Scientist: How does a nanobody grip helices where charged glutamates sit beside small, nonpolar alanines? That is the problem posed by this site on 5-carboxymethyl-2-hydroxymuconate Delta-isomerase from Pseudomonas aeruginosa.

The target is: MPHLVIEATANLRLETSPGELLEQANAALFASGQFGEADIKSRFVTLEAYRQGTAAVERAYLHACLSILDGRDAATRQALGESLCEVLAGAVAGGGEEGVQVSGGEEGVQV

The starting nanobody is: DVQLQASGGGSVQAGGSLRLSCVASQNGGIVRLMGWYRQVPGSQRERVALIFLPLIYYAGSVEGRFTISRDNAKNSIYLQMNNLKPEDSAVYYCRAVRRRSYWGQGTQVTVSS

In silico complex, binder last:
Amino acid sequence: MPHLVIEATANLRLETSPGELLEQANAALFASGQFGEADIKSRFVTLEAYRQGTAAVERAYLHACLSILDGRDAATRQALGESLCEVLAGAVAGGGEEGVQVSGGEEGVQV
Amino acid sequence: DVQLQASGGGSVQAGGSLRLSCVASQNGGIVRLMGWYRQVPGSQRERVALIFLPLIYYAGSVEGRFTISRDNAKNSIYLQMNNLKPEDSAVYYCRAVRRRSYWGQGTQVTVSS
Repeated sequence: MPHLVIEATANLRLETSPGELLEQANAALFASGQFGEADIKSRFVTLEAYRQGTAAVERAYLHACLSILDGRDAATRQALGESLCEVLAGAVAGGGEEGVQVSGGEEGVQV
Repeated sequence: DVQLQASGGGSVQAGGSLRLSCVASQNGGIVRLMGWYRQVPGSQRERVALIFLPLIYYAGSVEGRFTISRDNAKNSIYLQMNNLKPEDSAVYYCRAVRRRSYWGQGTQVTVSS
């Protein structure tokens, strides 16, 4: 049941294609030992309308939201989020990282 | 905080081989996402190879000639460069990714015809 959504603002320069990014993210999730290989589902969304903060400066962001069934402890959830953040950070073009926020989080879905 | 040390650059004739090495400090633990990049003066840095086992990616221009590998015990990656061409001449940088990217100082590769 794990669902991953990666959202990127349209102004973001990525050196990893969306397909490569999703492949890397699924590999990181599978390597966690938490999920069956075929159960991991992910998608990439380009945000055409977006805003970060209130300042009049150009900003970009890249965010991963992982939805999983409840029941994992906090250390496991933190490790999943850290792994996703590493994957996202690798996708941002070298030298274009200024003003880019990379974040990732885990959200438990209760039945 | 990752410190990277790259080595193995040098001068070779076309058709020759070189092996680059990059050691990442392990004070912050194992770095899973690492890669090799190259840059010629006046150009942007380009990705040559990326390793995130079991996933490995190569630039099309080096596929079949270059091999990236990893030694987890030493937190190191390597780039075996075979059948080198003058177009491969560049400064090669290693990259490690944790919460942000870390870069080594470059190592020069020069391929003469």

Colleague: Every structure and binding effect here is computed, not measured. Numbering is sequential along each chain, without an antibody scheme, and substitutions are always in the binder. Initially, its CDR2 lies against the target helix carrying Q24, while CDR1 and CDR3 meet the one carrying E86.

Scientist: Tell me if L33Y, R99M and S101N compromise binding.

Colleague: They don't; predicted binding strengthens. In CDR1, Y33 hydrogen-bonds to target Q24 and rests on G90, where leucine only grazed the surface. In CDR3, M99 settles against target C85. These gains apparently outweigh losing binder R32's bonds to target S83 and E86, and those from positions 95 and 101 to target E97. All three substitutions carry forward.

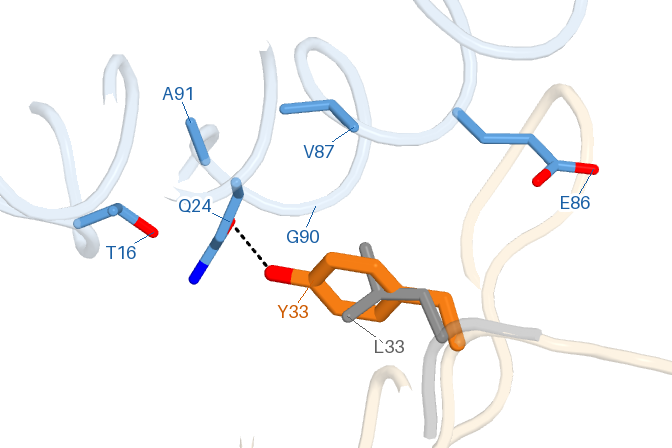
L33Y near target Q24 and G90, with the old side chain gray, the new one orange and target residues blue. Only one of the repeated predictions is pictured each time, with dashes for its possible hydrogen bonds; the discussion ignores those that don't recur across predictions.

Scientist: Is the F52M, N101K variant predicted to strengthen or weaken binding?

Colleague: Predicted to strengthen it. In CDR2, M52 keeps phenylalanine's contacts with target Q24, A28 and V87. Asparagine contributed little, whereas K101 forms a salt bridge with target E15, hydrogen-bonds to V92's backbone and covers G90, which binder R95 releases. Lysine's reach and charge probably help, though it isn't tested alone. This becomes the running best.

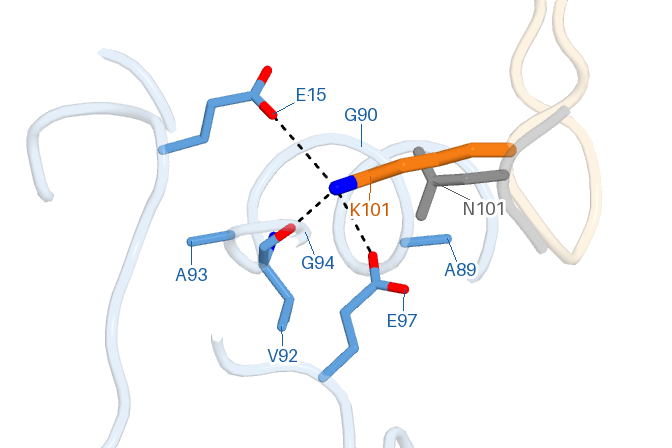
N101K beside target E15, G90 and V92.

Scientist: Explain briefly how L55S, R95K and M99V change binding.

Colleague: They erode predicted binding sharply, leaving no reliable pose. In CDR2, L55 lay against target E23, Q24 and A27; in CDR3, R95 paired with E15 and M99 reached E82 and C85. The shorter replacements may fall short of those partners.

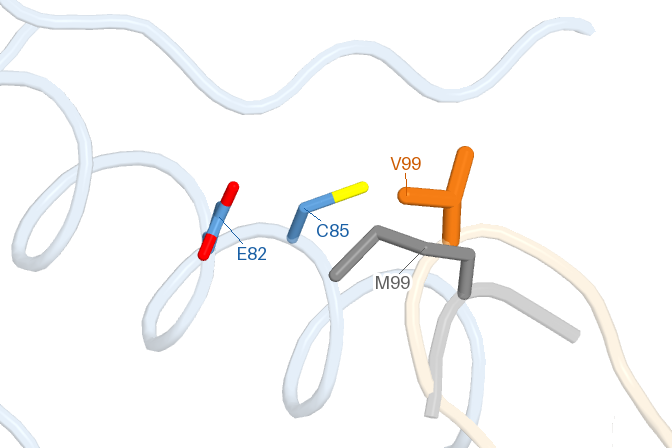
M99V beside target E82 and C85.

Scientist: Is binding preserved with Y33V and Y57N?

Colleague: No, it's predicted to fall greatly, and the pose is uncertain. Binder Y33 spanned both target helices, while Y57 in CDR2 covered E20 and Q24 and hydrogen-bonded to E23. Each tyrosine offers a broad ring with a polar tip, a combination neither replacement supplies.

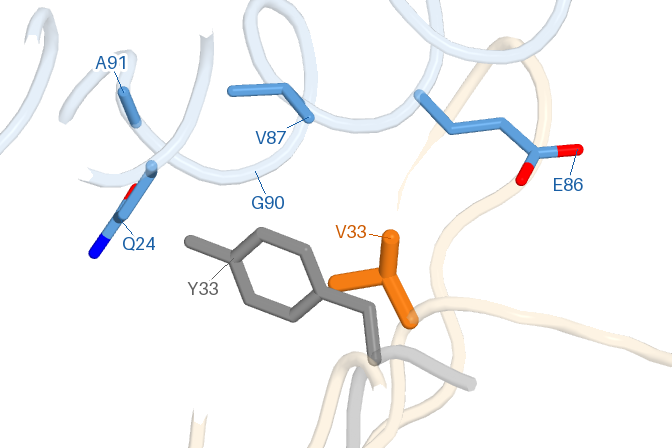
Y33V near target Q24, E86 and G90.

Scientist: With M52F, V97I and K101S, does the binder become less sticky?

Colleague: Yes, far less sticky in the predictions. Binder S101 has no lasting contact, and F52 retains only target A28. In CDR3, I97 keeps target A89 and G90 but loses E86, as does binder Y33. The interface thins in several places, so blame is hard to assign.

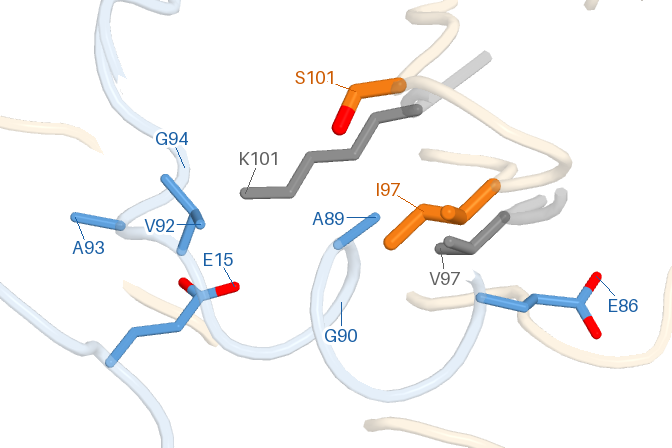
K101S and V97I near target E15, A89 and G90.

Scientist: Would the Y33R, K101S variant be preferred over the running best?

Colleague: No, the running best is predicted to bind better. Binder R33 still meets target Q24 and G90 but leaves E86 and V87, and M52 also loses V87. S101 trades lysine's contacts for a hydrogen bond to target E97. New polar contacts, including binder R47 with target E15, apparently don't compensate.

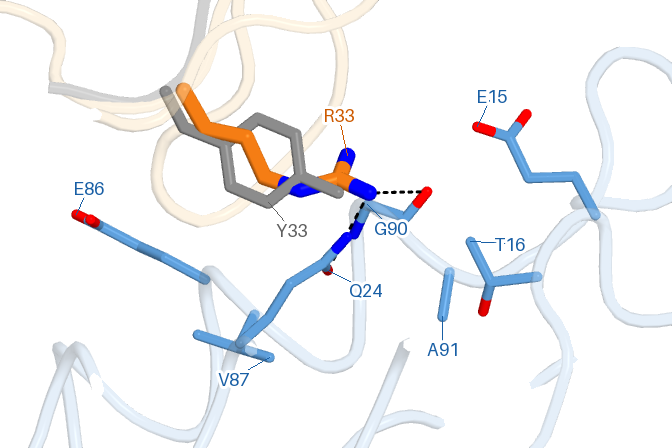
Y33R near target Q24, V87 and G90.

Scientist: Tell me if R98F and K101R compromise binding.

Colleague: Yes, predicted binding is badly compromised, with no trustworthy pose. Phenylalanine cannot replace the salt bridge from R98, in CDR3, to target E86. Arginine preserves K101's charge, but its broader tip might fit differently near target E15.

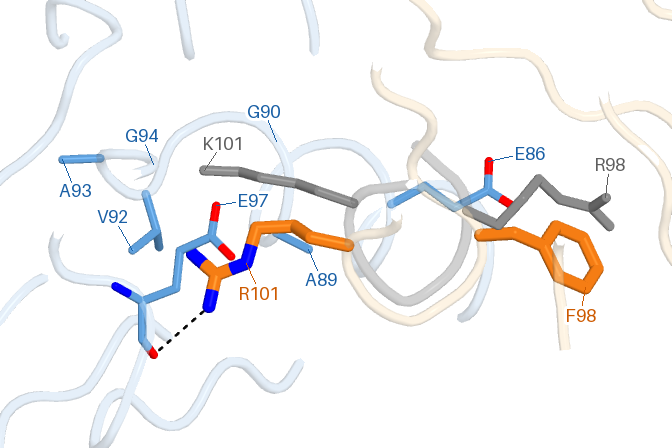
K101R and R98F near target E86, G90 and V92.

Scientist: Are R98L and K101S predicted to strengthen or weaken binding?

Colleague: Predicted to weaken it greatly, and the binder can't be placed with confidence. Both substitutions remove positive charges that paired with target glutamates, E86 and E15 respectively, a likely cost on this acidic surface.

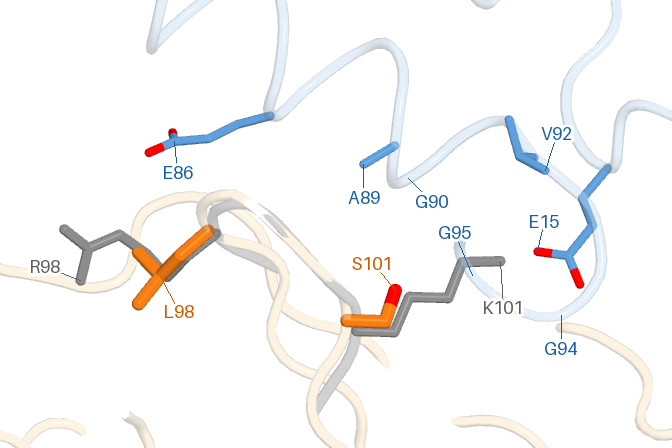
K101S and R98L near target E15 and E86.

Scientist: How do Y57Q, V97L and K101G change binding?

Colleague: They severely erode predicted binding, and no dependable pose emerges. Glutamine lacks the ring that covered target E20 and Q24, glycine has no side chain to reach E15, and leucine may crowd valine's spot on A89 and G90.

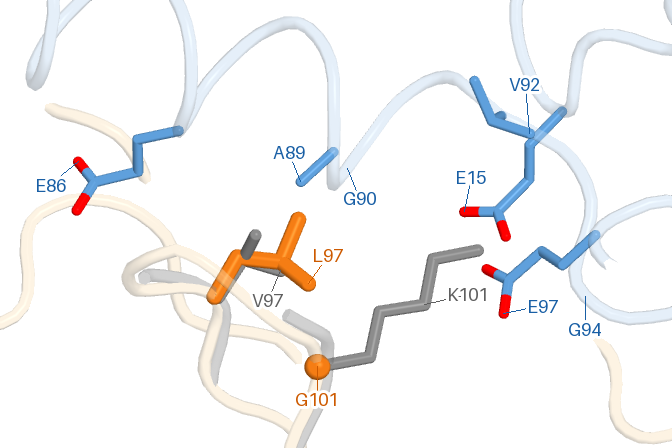
K101G and V97L near target E15, A89 and G90, with the variant laid onto the earlier design's pose.

Scientist: Is binding preserved with R32H, M52S and Y57R?

Colleague: No, predicted binding drops steeply, with an unresolved pose. Binder R32 was only brushing the target, but serine gives up M52's nonpolar bulk against target A28 and V87. Arginine at 57 could in principle pair with target E20 or E23, yet it doesn't rescue this combination.

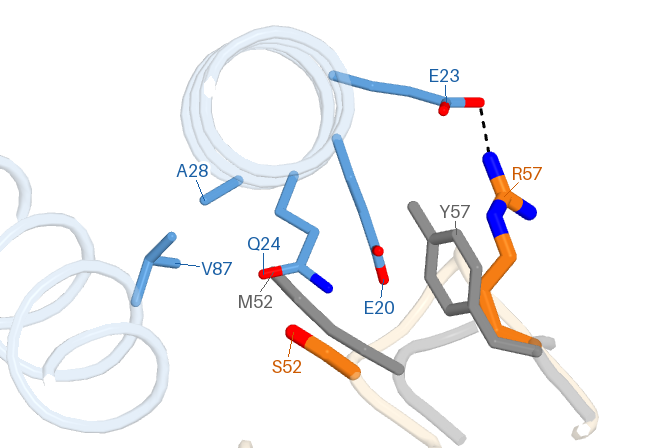
Y57R and M52S near target E20, E23, A28 and V87.

Scientist: Do L50S, R98P and R100Q make the binder less sticky?

Colleague: Yes, much less by prediction, and its placement is doubtful. L50 in CDR2 only skimmed target E20 and Q24, and R100 in CDR3 had no stable partner. Proline removes R98's salt bridge to target E86 and may distort the loop.

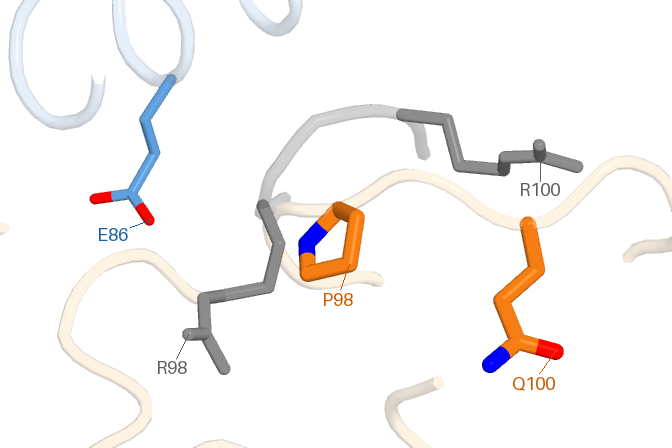
R98P and R100Q with target E86, the variant laid onto the earlier design's pose.

Scientist: Would Y57D with V97L be preferred over the running best?

Colleague: No, the running best is predicted to bind far better, and the variant lacks a convincing pose. Aspartate replaces tyrosine's ring with negative charge where target E20 and E23 could repel it. Leucine again alters the shape facing target A89 and G90.

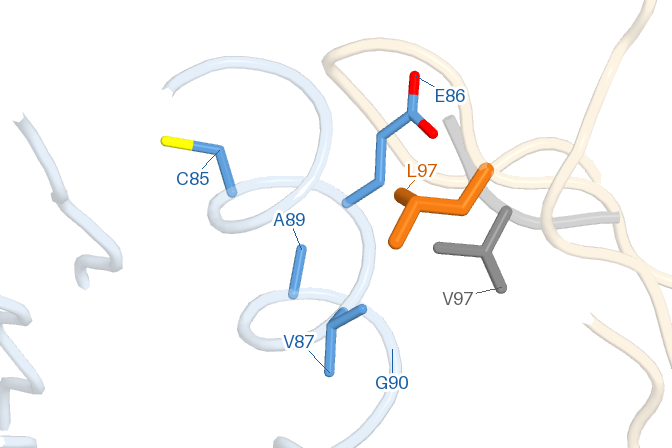
V97L beside target E86, A89 and G90.

Scientist: Tell me if M52F, L53I and P54E compromise binding.

Colleague: They don't; predicted binding improves. In CDR2, I53 nestles against target A27 and A31, where leucine had no lasting contact, while E54 only brushes A27. F52 keeps all of methionine's partners this time, so its fit seems to depend on context. Binder R32 regains target S83 and E86, although V97 loses E86. Wider nonpolar coverage plausibly helps, and this becomes the running best.

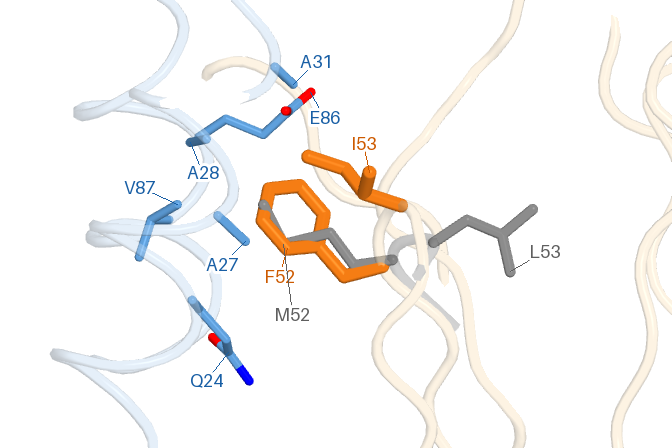
M52F and L53I near target A27, A28, A31 and V87.

Scientist: Are R32I, I53L and V97K predicted to strengthen or weaken binding?

Colleague: Predicted to weaken it greatly. Binder I32 cannot make arginine's bonds to target S83 and E86, L53 shifts from A31 to A28, and K97 loses A89. Binder Y33 also slips off target E86 and G90, and framework Y37 loses its hydrogen bond to E15, suggesting wider disruption.

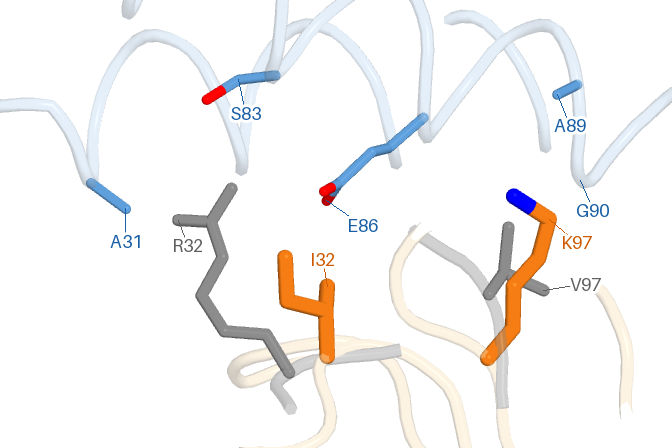
V97K and R32I near target S83, E86 and G90.

Scientist: Explain briefly how R32Y, Y57L and R98T change binding.

Colleague: They cut predicted binding drastically, leaving the pose unsettled. Tyrosine cannot supply R32's salt bridge to target E86, and leucine lacks Y57's hydroxyl for E23. Binder R98 makes only glancing contact in the running best, so its direct contacts explain little.

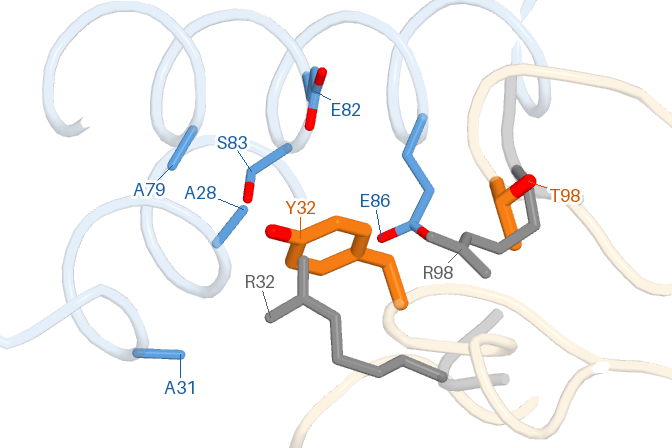
R32Y and R98T near target S83 and E86, with the variant laid onto the earlier design's pose.

Scientist: Is binding preserved with R32Y, I53M and R98I?

Colleague: No, it's predicted to be far weaker, again without a credible pose. Both arginines near target E86 disappear, and flexible methionine may fit A27 and A31 less snugly than isoleucine.

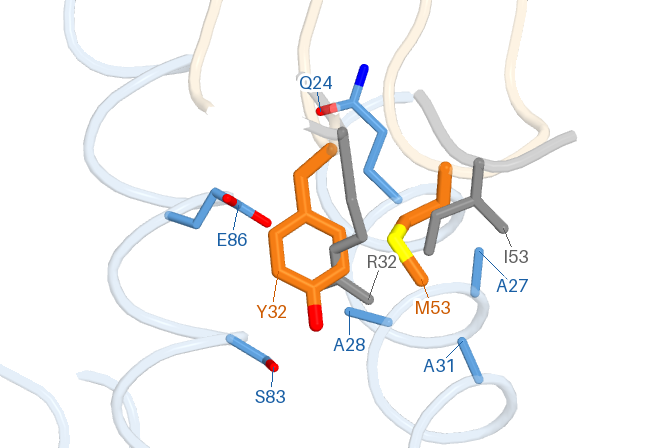
R32Y and I53M near target A27, A31 and E86.

Scientist: With Y33W, Y57K and K101E, does the binder become less sticky?

Colleague: Yes, it's predicted to be less sticky. Binder W33 keeps most of tyrosine's contacts, and K57 pairs with target E23 but loses Q24. E101 leaves target E15 for G95 and G96, plausibly through charge repulsion. Binder M99 loses target C85, and R95's new hydrogen bonds to the target backbone apparently don't compensate.

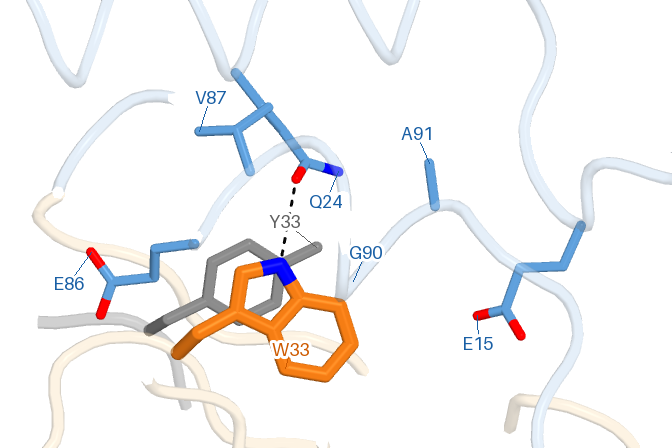
Y33W near target Q24, E86 and G90.

Scientist: Which design comes out best overall?

Colleague: The one carrying L33Y, L53I, P54E, R99M and S101K, with F52 restored. It is predicted to bind far better than the start, with a confidently modelled interface.

Its sequence is: DVQLQASGGGSVQAGGSLRLSCVASQNGGIVRYMGWYRQVPGSQRERVALIFIELIYYAGSVEGRFTISRDNAKNSIYLQMNNLKPEDSAVYYCRAVRMRKYWGQGTQVTVSS

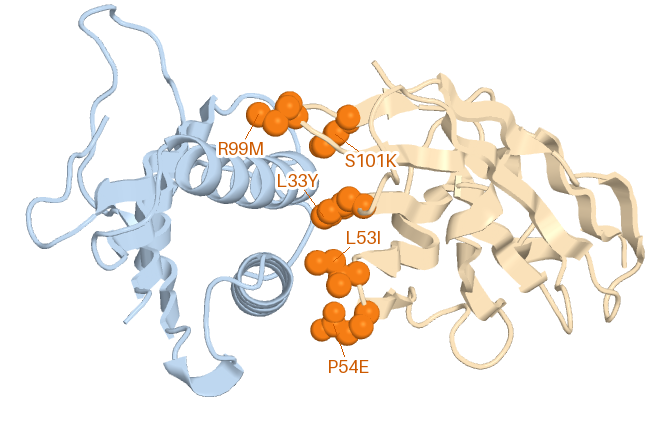
The final complex, with the target pale blue, the binder pale orange and side chains that differ from the start as orange spheres.

Scientist: So what does this target want from a binder?

Colleague: The predictions favor nonpolar contact surrounded by charge pairs, though substitutions came in groups, so individual roles are inferred. Target A27, A28, A31 and V87 suit hydrophobic side chains at binder positions 52, 53 and 55. Compact V97 suits target A89 and G90, and the longer M99 reaches C85. Tyrosines at binder 33 and 57 combine broad contact with hydrogen bonds to target Q24 and E23. Positive side chains meet the glutamates: binder R32 with target E86, R47 with E20, and R95 and K101 with E15.

The predictions argue against stripping those charges or R98, placing acidic residues at 57 or 101, shrinking the tyrosines or the hydrophobic side chains, and enlarging V97.